# Designing a nanobody against a PqqD family protein

The target was a PqqD family protein from Micromonosporaceae.

Target sequence: MTGAAEPVYRVAPAGTAWRRAGDEIVVLDTTSSVYFGLDRSGALLWTRLVDGATSTELVAALTADTPVPAERAVADVRRFLDALLHHGLIQST

Starting nanobody, numbered sequentially along the chain: QVQLQESGGGLVQAGGSLRLSCAASGSAHSWWSYGWYRQAPGKQRELLASIRQFFMDAYADSVKDRFTISRDNAKNTVYLQINSLKPEDTAVYYCNSASNKKQAYHHQYWGQGTQVTVSS

Predicted complex (target, then binder):
Amino acid sequence: MTGAAEPVYRVAPAGTAWRRAGDEIVVLDTTSSVYFGLDRSGALLWTRLVDGATSTELVAALTADTPVPAERAVADVRRFLDALLHHGLIQST
Amino acid sequence: QVQLQESGGGLVQAGGSLRLSCAASGSAHSWWSYGWYRQAPGKQRELLASIRQFFMDAYADSVKDRFTISRDNAKNTVYLQINSLKPEDTAVYYCNSASNKKQAYHHQYWGQGTQVTVSS
Repeated sequence: MTGAAEPVYRVAPAGTAWRRAGDEIVVLDTTSSVYFGLDRSGALLWTRLVDGATSTELVAALTADTPVPAERAVADVRRFLDALLHHGLIQST
Repeated sequence: QVQLQESGGGLVQAGGSLRLSCAASGSAHSWWSYGWYRQAPGKQRELLASIRQFFMDAYADSVKDRFTISRDNAKNTVYLQINSLKPEDTAVYYCNSASNKKQAYHHQYWGQGTQVTVSS
């Protein structure tokens, strides 16, 4: 069995637009015209997702910016990724 | 599972303020999304405010200038500051928590509610 590489998550190239507003980011799903506001920490993670990131890389970015226990950071990143996947704003490869 | 307990309601004169609290116990963590709802007699329950990790707080248009949601992760408690209260704000206020155990939909948990009564 080939070892499964950790999934790389990336902002969906079609149907997603975004812009930074200070420390925050506003994301637009252009197909539904729905906006999503991301706070400072969400914007940090989104910026990494623009270039592509694994869950492990996102956890590392979050914990480097905000001193939280590692197990909490893992759970928080998983929930964020699940929400973004649910809204079709990111995809995995 | 999650258990939610609201507190901080009561009788207040119009123009007054209250701070509602929602204490979470069980498997609640800072990654959970929370919402505040209210239901007046004879009306449908309405969403007032929500807080979700990494997303900006959201408010119903009817309350966005007067209500503020916040969270204290160390205490597993969510607050709703309700200012400039009007008789129309009289209702039972409910705390709600949703979790995503899968990559699909949230499961919801509700508290028993706290009564807010605004006299003119």

All structures and outcomes here were predicted by computation, and none was measured in an experiment.

## Design 1

For arginine in place of both Phe55 in the binder's CDR2 loop and Asn100 in CDR3, the call was that predicted binding went sharply down. Phe55 had rested against the target's Leu38, Phe80 and Ala83, while Asn100 had only grazed target Arg79. No reliable pose emerged. Putting a charge on that nonpolar patch was the likelier problem, though this pairing could not separate the changes.

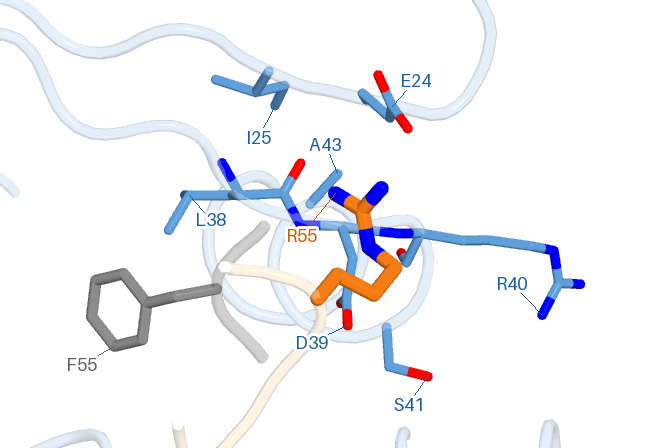
Arginine (orange) in place of Phe55 (gray), laid onto the earlier pose near target Glu24, Leu38 and Asp39 (blue). Throughout, dashed lines are the polar contacts of just the one model drawn; the discussion ignores those that don't recur across predictions.

## Design 2

The predicted binding call for glutamate in place of Trp31 in CDR1 and histidine in place of Phe54 in CDR2 was a loss. Trp31 had leaned on target Arg79. Phe54 had sat in a pocket formed by the target's Ser41, Gly42, Leu45, Leu62, Asp76 and Phe80, with a backbone hydrogen bond to target Asp39. Both replacements were smaller and more polar, so either could have weakened packing, and the binder could not be placed with confidence.

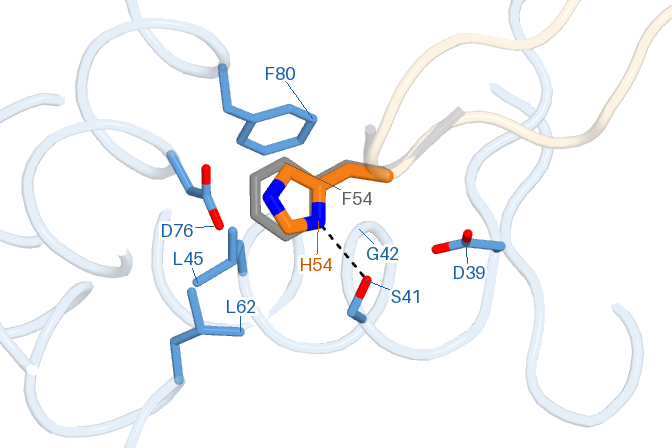
Histidine in place of Phe54, among target Leu45, Leu62 and Phe80.

## Design 3

With only arginine in place of Phe55, predicted binding was far weaker. No dependable pose remained, so this change was damaging even without Arg100. The target's Leu38, Phe80 and Ala83 presumably offered nothing to repay the cost of pulling a charged group out of water.

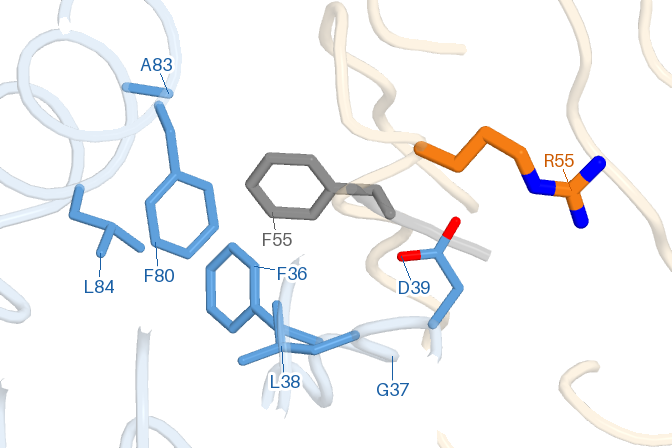
Arginine in place of Phe55, beside target Leu38, Phe80 and Ala83.

## Design 4

The variant with asparagine in place of Trp31 and lysine in place of Phe54 was predicted to bind much worse. It gave up the indole against target Arg79 and the phenyl ring in the pocket, and had no trustworthy pose. Lysine seemed a poor partner for the pocket's leucines, but the loss could have come from either change.

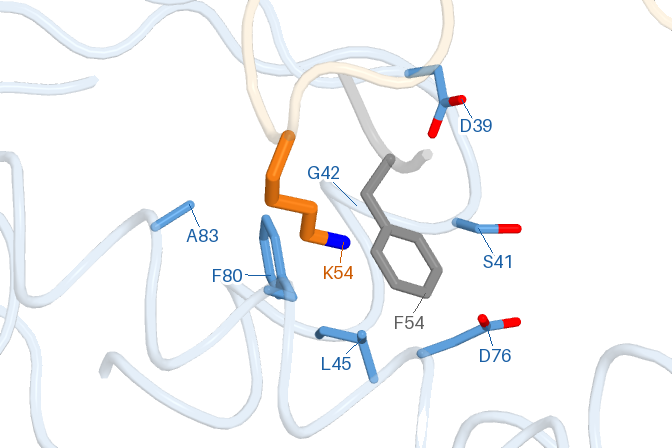
Lysine in place of Phe54, laid onto the earlier pose near target Leu45, Asp76 and Phe80.

## Design 5

The binder with isoleucine in place of Gln53 in CDR2 and leucine in place of Ala98 in CDR3 was predicted to outbind the current lead, until then the starting nanobody. Gln53 had only brushed target Asp76, whereas Ile53 settled against it. Position 98 made no lasting target contact before or after. Closer packing next to Phe54 was a plausible explanation, although neither change was tested alone. Both were carried forward.

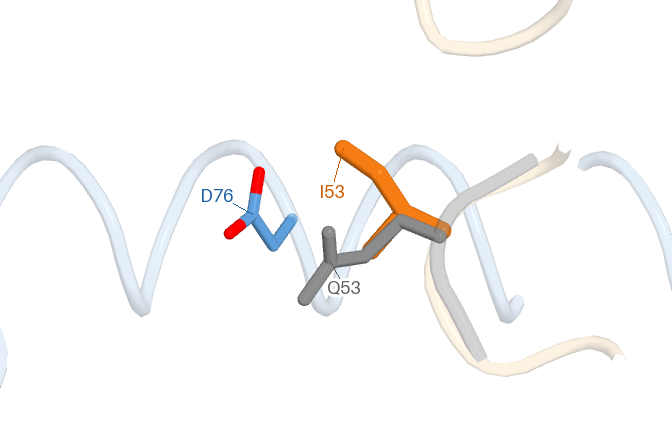
Isoleucine in place of Gln53, next to target Asp76.

## Design 6

Isoleucine in place of Phe54 and tyrosine in place of Phe55 rendered the binder less sticky toward the target in the prediction. It took a different pose, in which Ile54 touched only the target's Ser41, Leu62 and Asp76 and lacked the backbone bond to Asp39. Tyr55 met target Thr66, leaving the target patch of Phe36, Leu38, Phe80 and Ala83 that Phe55 had covered. The two phenylalanines appeared to help set the binder's orientation.

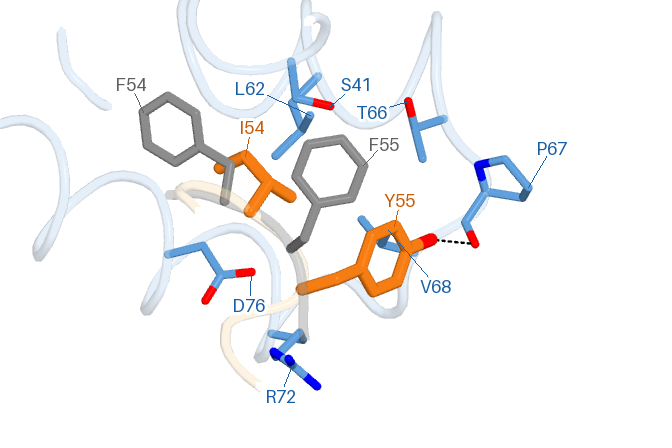
Isoleucine in place of Phe54 and tyrosine in place of Phe55, with the old binder laid onto the new pose near target Ser41, Leu62, Thr66 and Asp76.

## Design 7

For leucine in place of Phe55, the call was a steep drop in predicted binding. Leucine kept the position nonpolar, yet no convincing pose was found. The patch around target Phe36 and Phe80 apparently needed more than hydrophobicity, perhaps the reach and flat face of an aromatic ring.

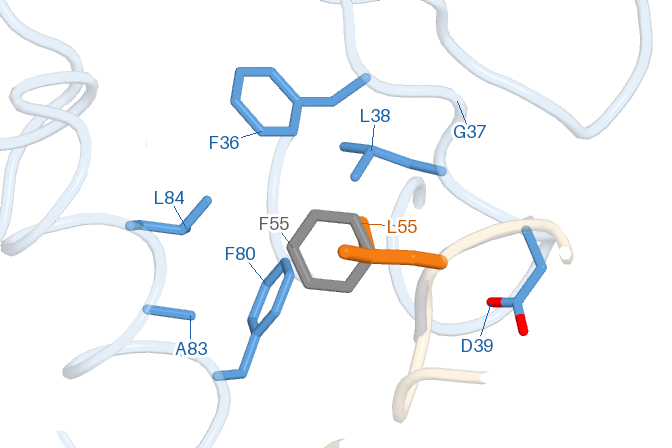
Leucine in place of Phe55, beside target Phe36, Leu38 and Phe80.

## Design 8

The predicted binding call for isoleucine in place of Phe54 was a large loss. Without the accompanying Tyr55 of Design 6, it yielded no reliable pose at all. Isoleucine is shorter and branches near the backbone, so it probably could not fill the space among target Leu45, Leu62 and Phe80 as the ring had.

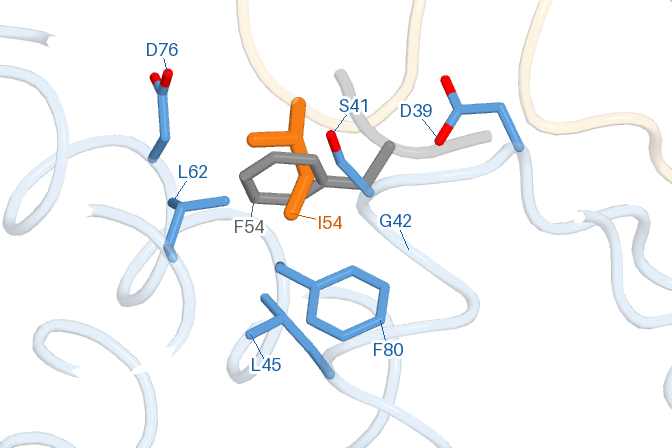
Isoleucine in place of Phe54, among target Leu45, Leu62 and Phe80.

## Design 9

With glutamine in place of Phe55, computed binding was much weaker. The ring's contacts gave way to an uncertain pose. Glutamine is neutral, but its amide needs hydrogen-bond partners, which the nonpolar side chains of this target patch could not supply, a likely reason for the drop.

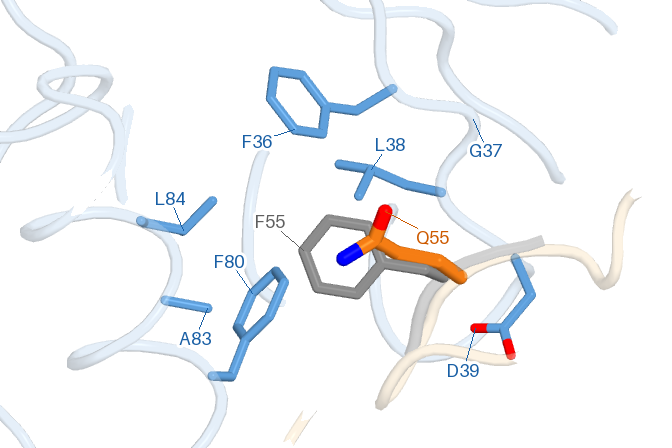
Glutamine in place of Phe55, near target Phe36, Leu38 and Ala83.

## Design 10

The variant with valine in place of Ile53 was predicted to bind about the same. Both branched side chains lay against target Asp76, suggesting that isoleucine's extra carbon added little. The current lead kept Ile53.

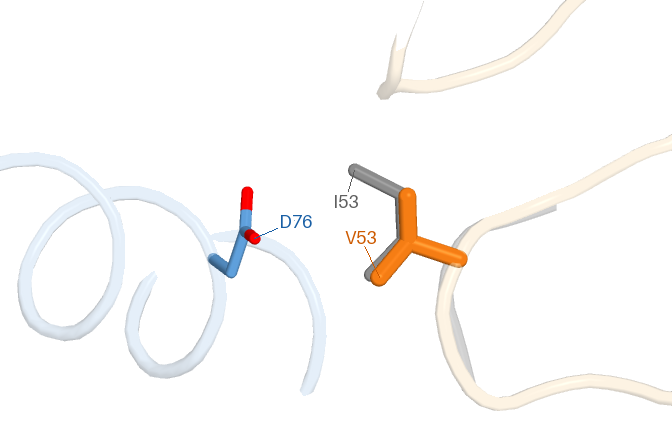
Valine in place of Ile53, next to target Asp76.

## Design 11

The binder with tyrosine in place of Phe54 and isoleucine in place of Met56, both in CDR2, was predicted to underperform the current lead. Tyr54 kept all the pocket contacts. Ile56 retained the backbone bond to target Gly37 but lost methionine's packing against target Gly37 and Leu38. The pose shifted: binder Trp31 took over from Trp32 on target Arg79, Phe55 reached target Leu84, and binder Asn73 hydrogen-bonded to target Arg72. Either a poorly accommodated hydroxyl or thinner packing along the target's strand might have outweighed those new contacts.

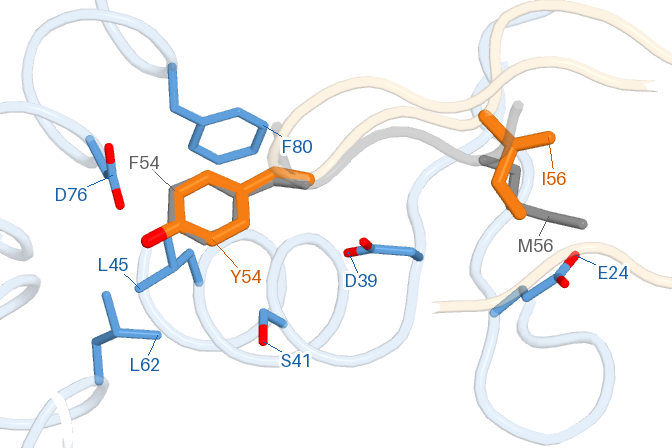
Tyrosine in place of Phe54 and isoleucine in place of Met56, with target Glu24, Asp39, Leu45 and Phe80.

## Design 12

For asparagine in place of Phe55, the call was that predicted binding fell a long way. The binder found no settled pose. Short and polar, asparagine probably combined the drawbacks of leucine and glutamine on the target's nonpolar patch.

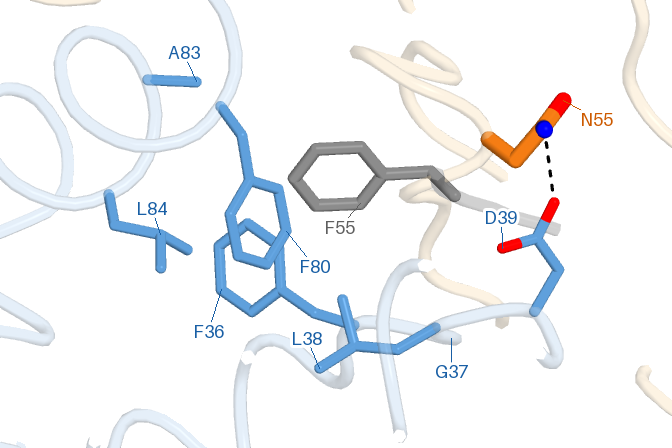
Asparagine in place of Phe55, beside target Phe36, Leu38 and Phe80.

## Design 13

The predicted binding call for arginine in place of Phe55, now on the current lead, was again a large loss. As in Design 3, no credible pose survived. Ile53 and Leu98 evidently could not make up for removing the ring from target Leu38 and Phe80.

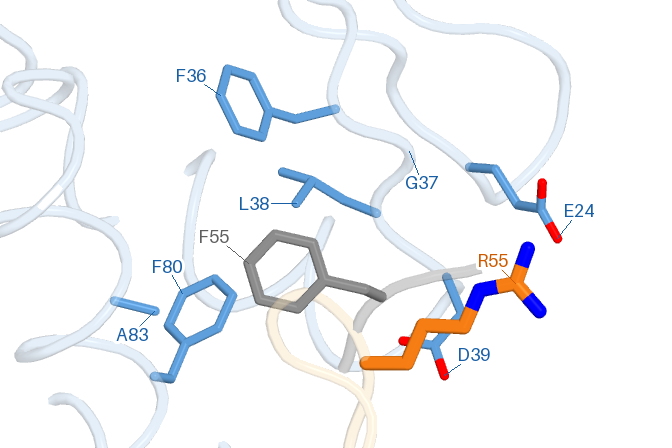
Arginine in place of Phe55, near target Glu24, Leu38 and Phe80.

## Design 14

With arginine in place of both Met56 and Asn100, predicted binding was far stronger. Arg56 gave up packing against target Leu38 and Asp39, but kept the backbone bond to Gly37 and formed a salt bridge with target Glu24. Asn100 had lacked a stable contact, whereas Arg100 made a salt bridge with target Asp82, despite the nearby positive charge of target Arg78. Binder Trp31 also gained packing and a backbone hydrogen bond with target Arg79, and Trp32 reached target Asp82.

Unlike Arg55, these arginines had acidic partners and left both phenylalanines intact, which probably explained the gain. Their separate shares were unknown, and both entered the current lead.

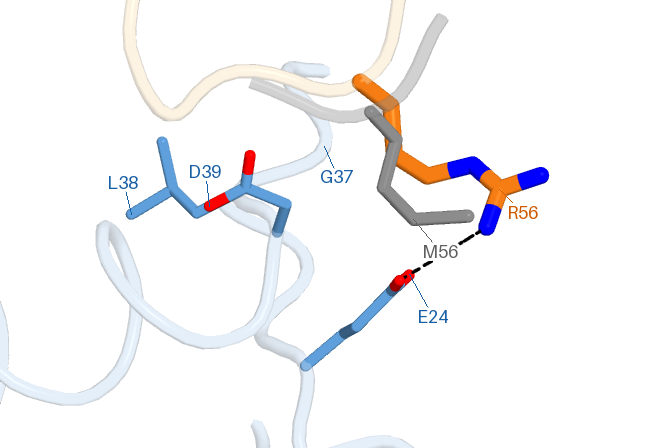
Arginine in place of Met56, beside target Glu24, Gly37, Leu38 and Asp39.

## Design 15

Phenylalanine in place of His29 and aspartate in place of Ser30, both in CDR1, gave a variant predicted to bind far worse. His29 and Ser30 had only skimmed target Arg79 and Asp82, respectively. Phe29 gained a backbone hydrogen bond to Arg79, which Asp30 merely grazed. However, binder Trp31 lost its packing on Arg79, and Trp32 came off target Asp82 and His86. The changes seemed to act by disturbing their neighbors in the loop.

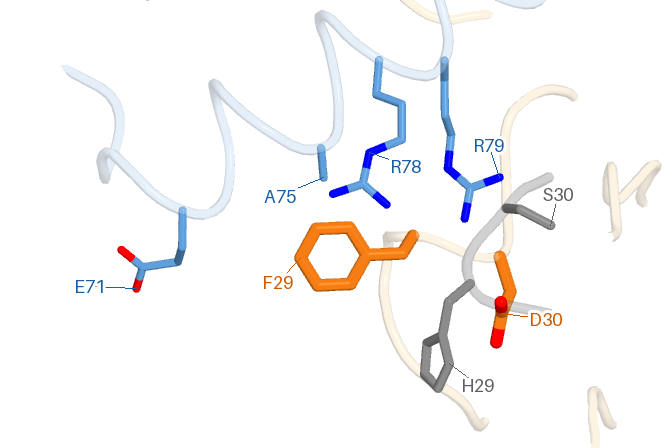
Phenylalanine in place of His29 and aspartate in place of Ser30, near target Glu71, Ala75, Arg78 and Arg79.

## Design 16

The binder with threonine in place of His29 and tryptophan in place of Phe55 was predicted to fall far short of the current lead. Thr29 brushed target Arg72 instead of Arg79, and Trp55 held most of the nonpolar patch but lost target Ala83. The pose shifted, and although Phe54 gained a hydrogen bond to target Asp39, Trp31 let go of target Arg79 and Trp32 of target Asp82. The bulkier ring may have displaced the binder, but Thr29 could also have unsettled CDR1.

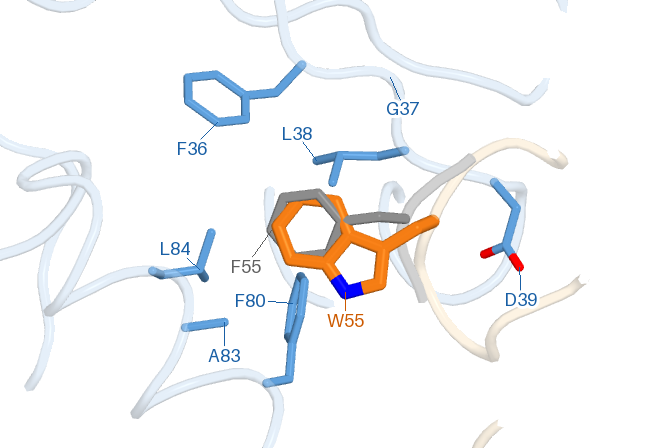
Tryptophan in place of Phe55, among target Phe36, Phe80, Ala83 and Leu84.

## Design 17

Isoleucine in place of Trp32 in CDR1 made the binder stickier toward the target in the prediction. Trp32 had touched the target's Arg79, Asp82, Ala83 and His86. Ile32 kept only Asp82 and Ala83, while binder Leu98 came to rest on target His86. The smaller side chain may have let CDR3 sit closer to this target helix. The change was kept.

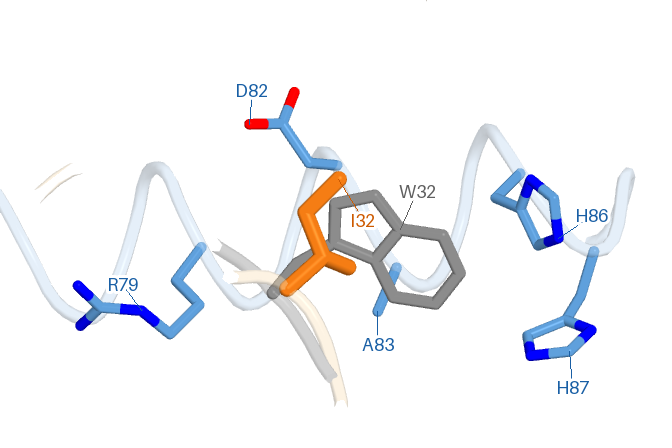
Isoleucine in place of Trp32, beside target Arg79, Asp82, Ala83 and His86.

## What this target wants from a binder

Design 17 was the best overall, with predicted binding far stronger than at the start. It carried the new residues Ile32, Ile53, Arg56, Leu98 and Arg100.

Final sequence: QVQLQESGGGLVQAGGSLRLSCAASGSAHSWISYGWYRQAPGKQRELLASIRIFFRDAYADSVKDRFTISRDNAKNTVYLQINSLKPEDTAVYYCNSLSRKKQAYHHQYWGQGTQVTVSS

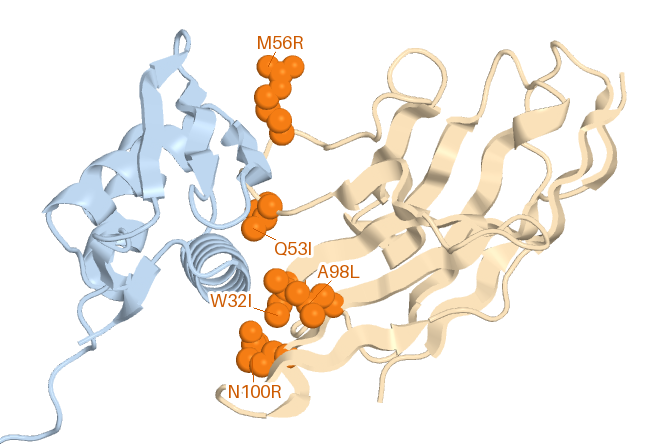
The final complex, with the target pale blue, the binder pale orange and the side chains that differ from the start as orange spheres.

The predictions favored an interface centered on CDR2, with Phe54 in the pocket between the target's helices and Phe55 on the adjoining nonpolar patch. Backbone bonds from binder positions 54 and 56 tied the loop to target Asp39 and Gly37, and either isoleucine or valine served at position 53.

Around that core, they favored arginines at 56 and 100, introduced together and facing target Glu24 and Asp82. Along the target's helix, they favored Trp31 against Arg79 and a compact nonpolar residue at 32. In the final complex, binder Leu98 and His106 also lay against target His86, and binder Arg52 hydrogen-bonded to target His87.

Above all, the predictions argued against replacing either phenylalanine: every design that did so fared worse, whether the substitute was charged, polar, aliphatic or another aromatic, though the aromatics were tried only alongside other changes. They also argued against changes that pulled CDR1 positions 31 and 32 away from the target's helix.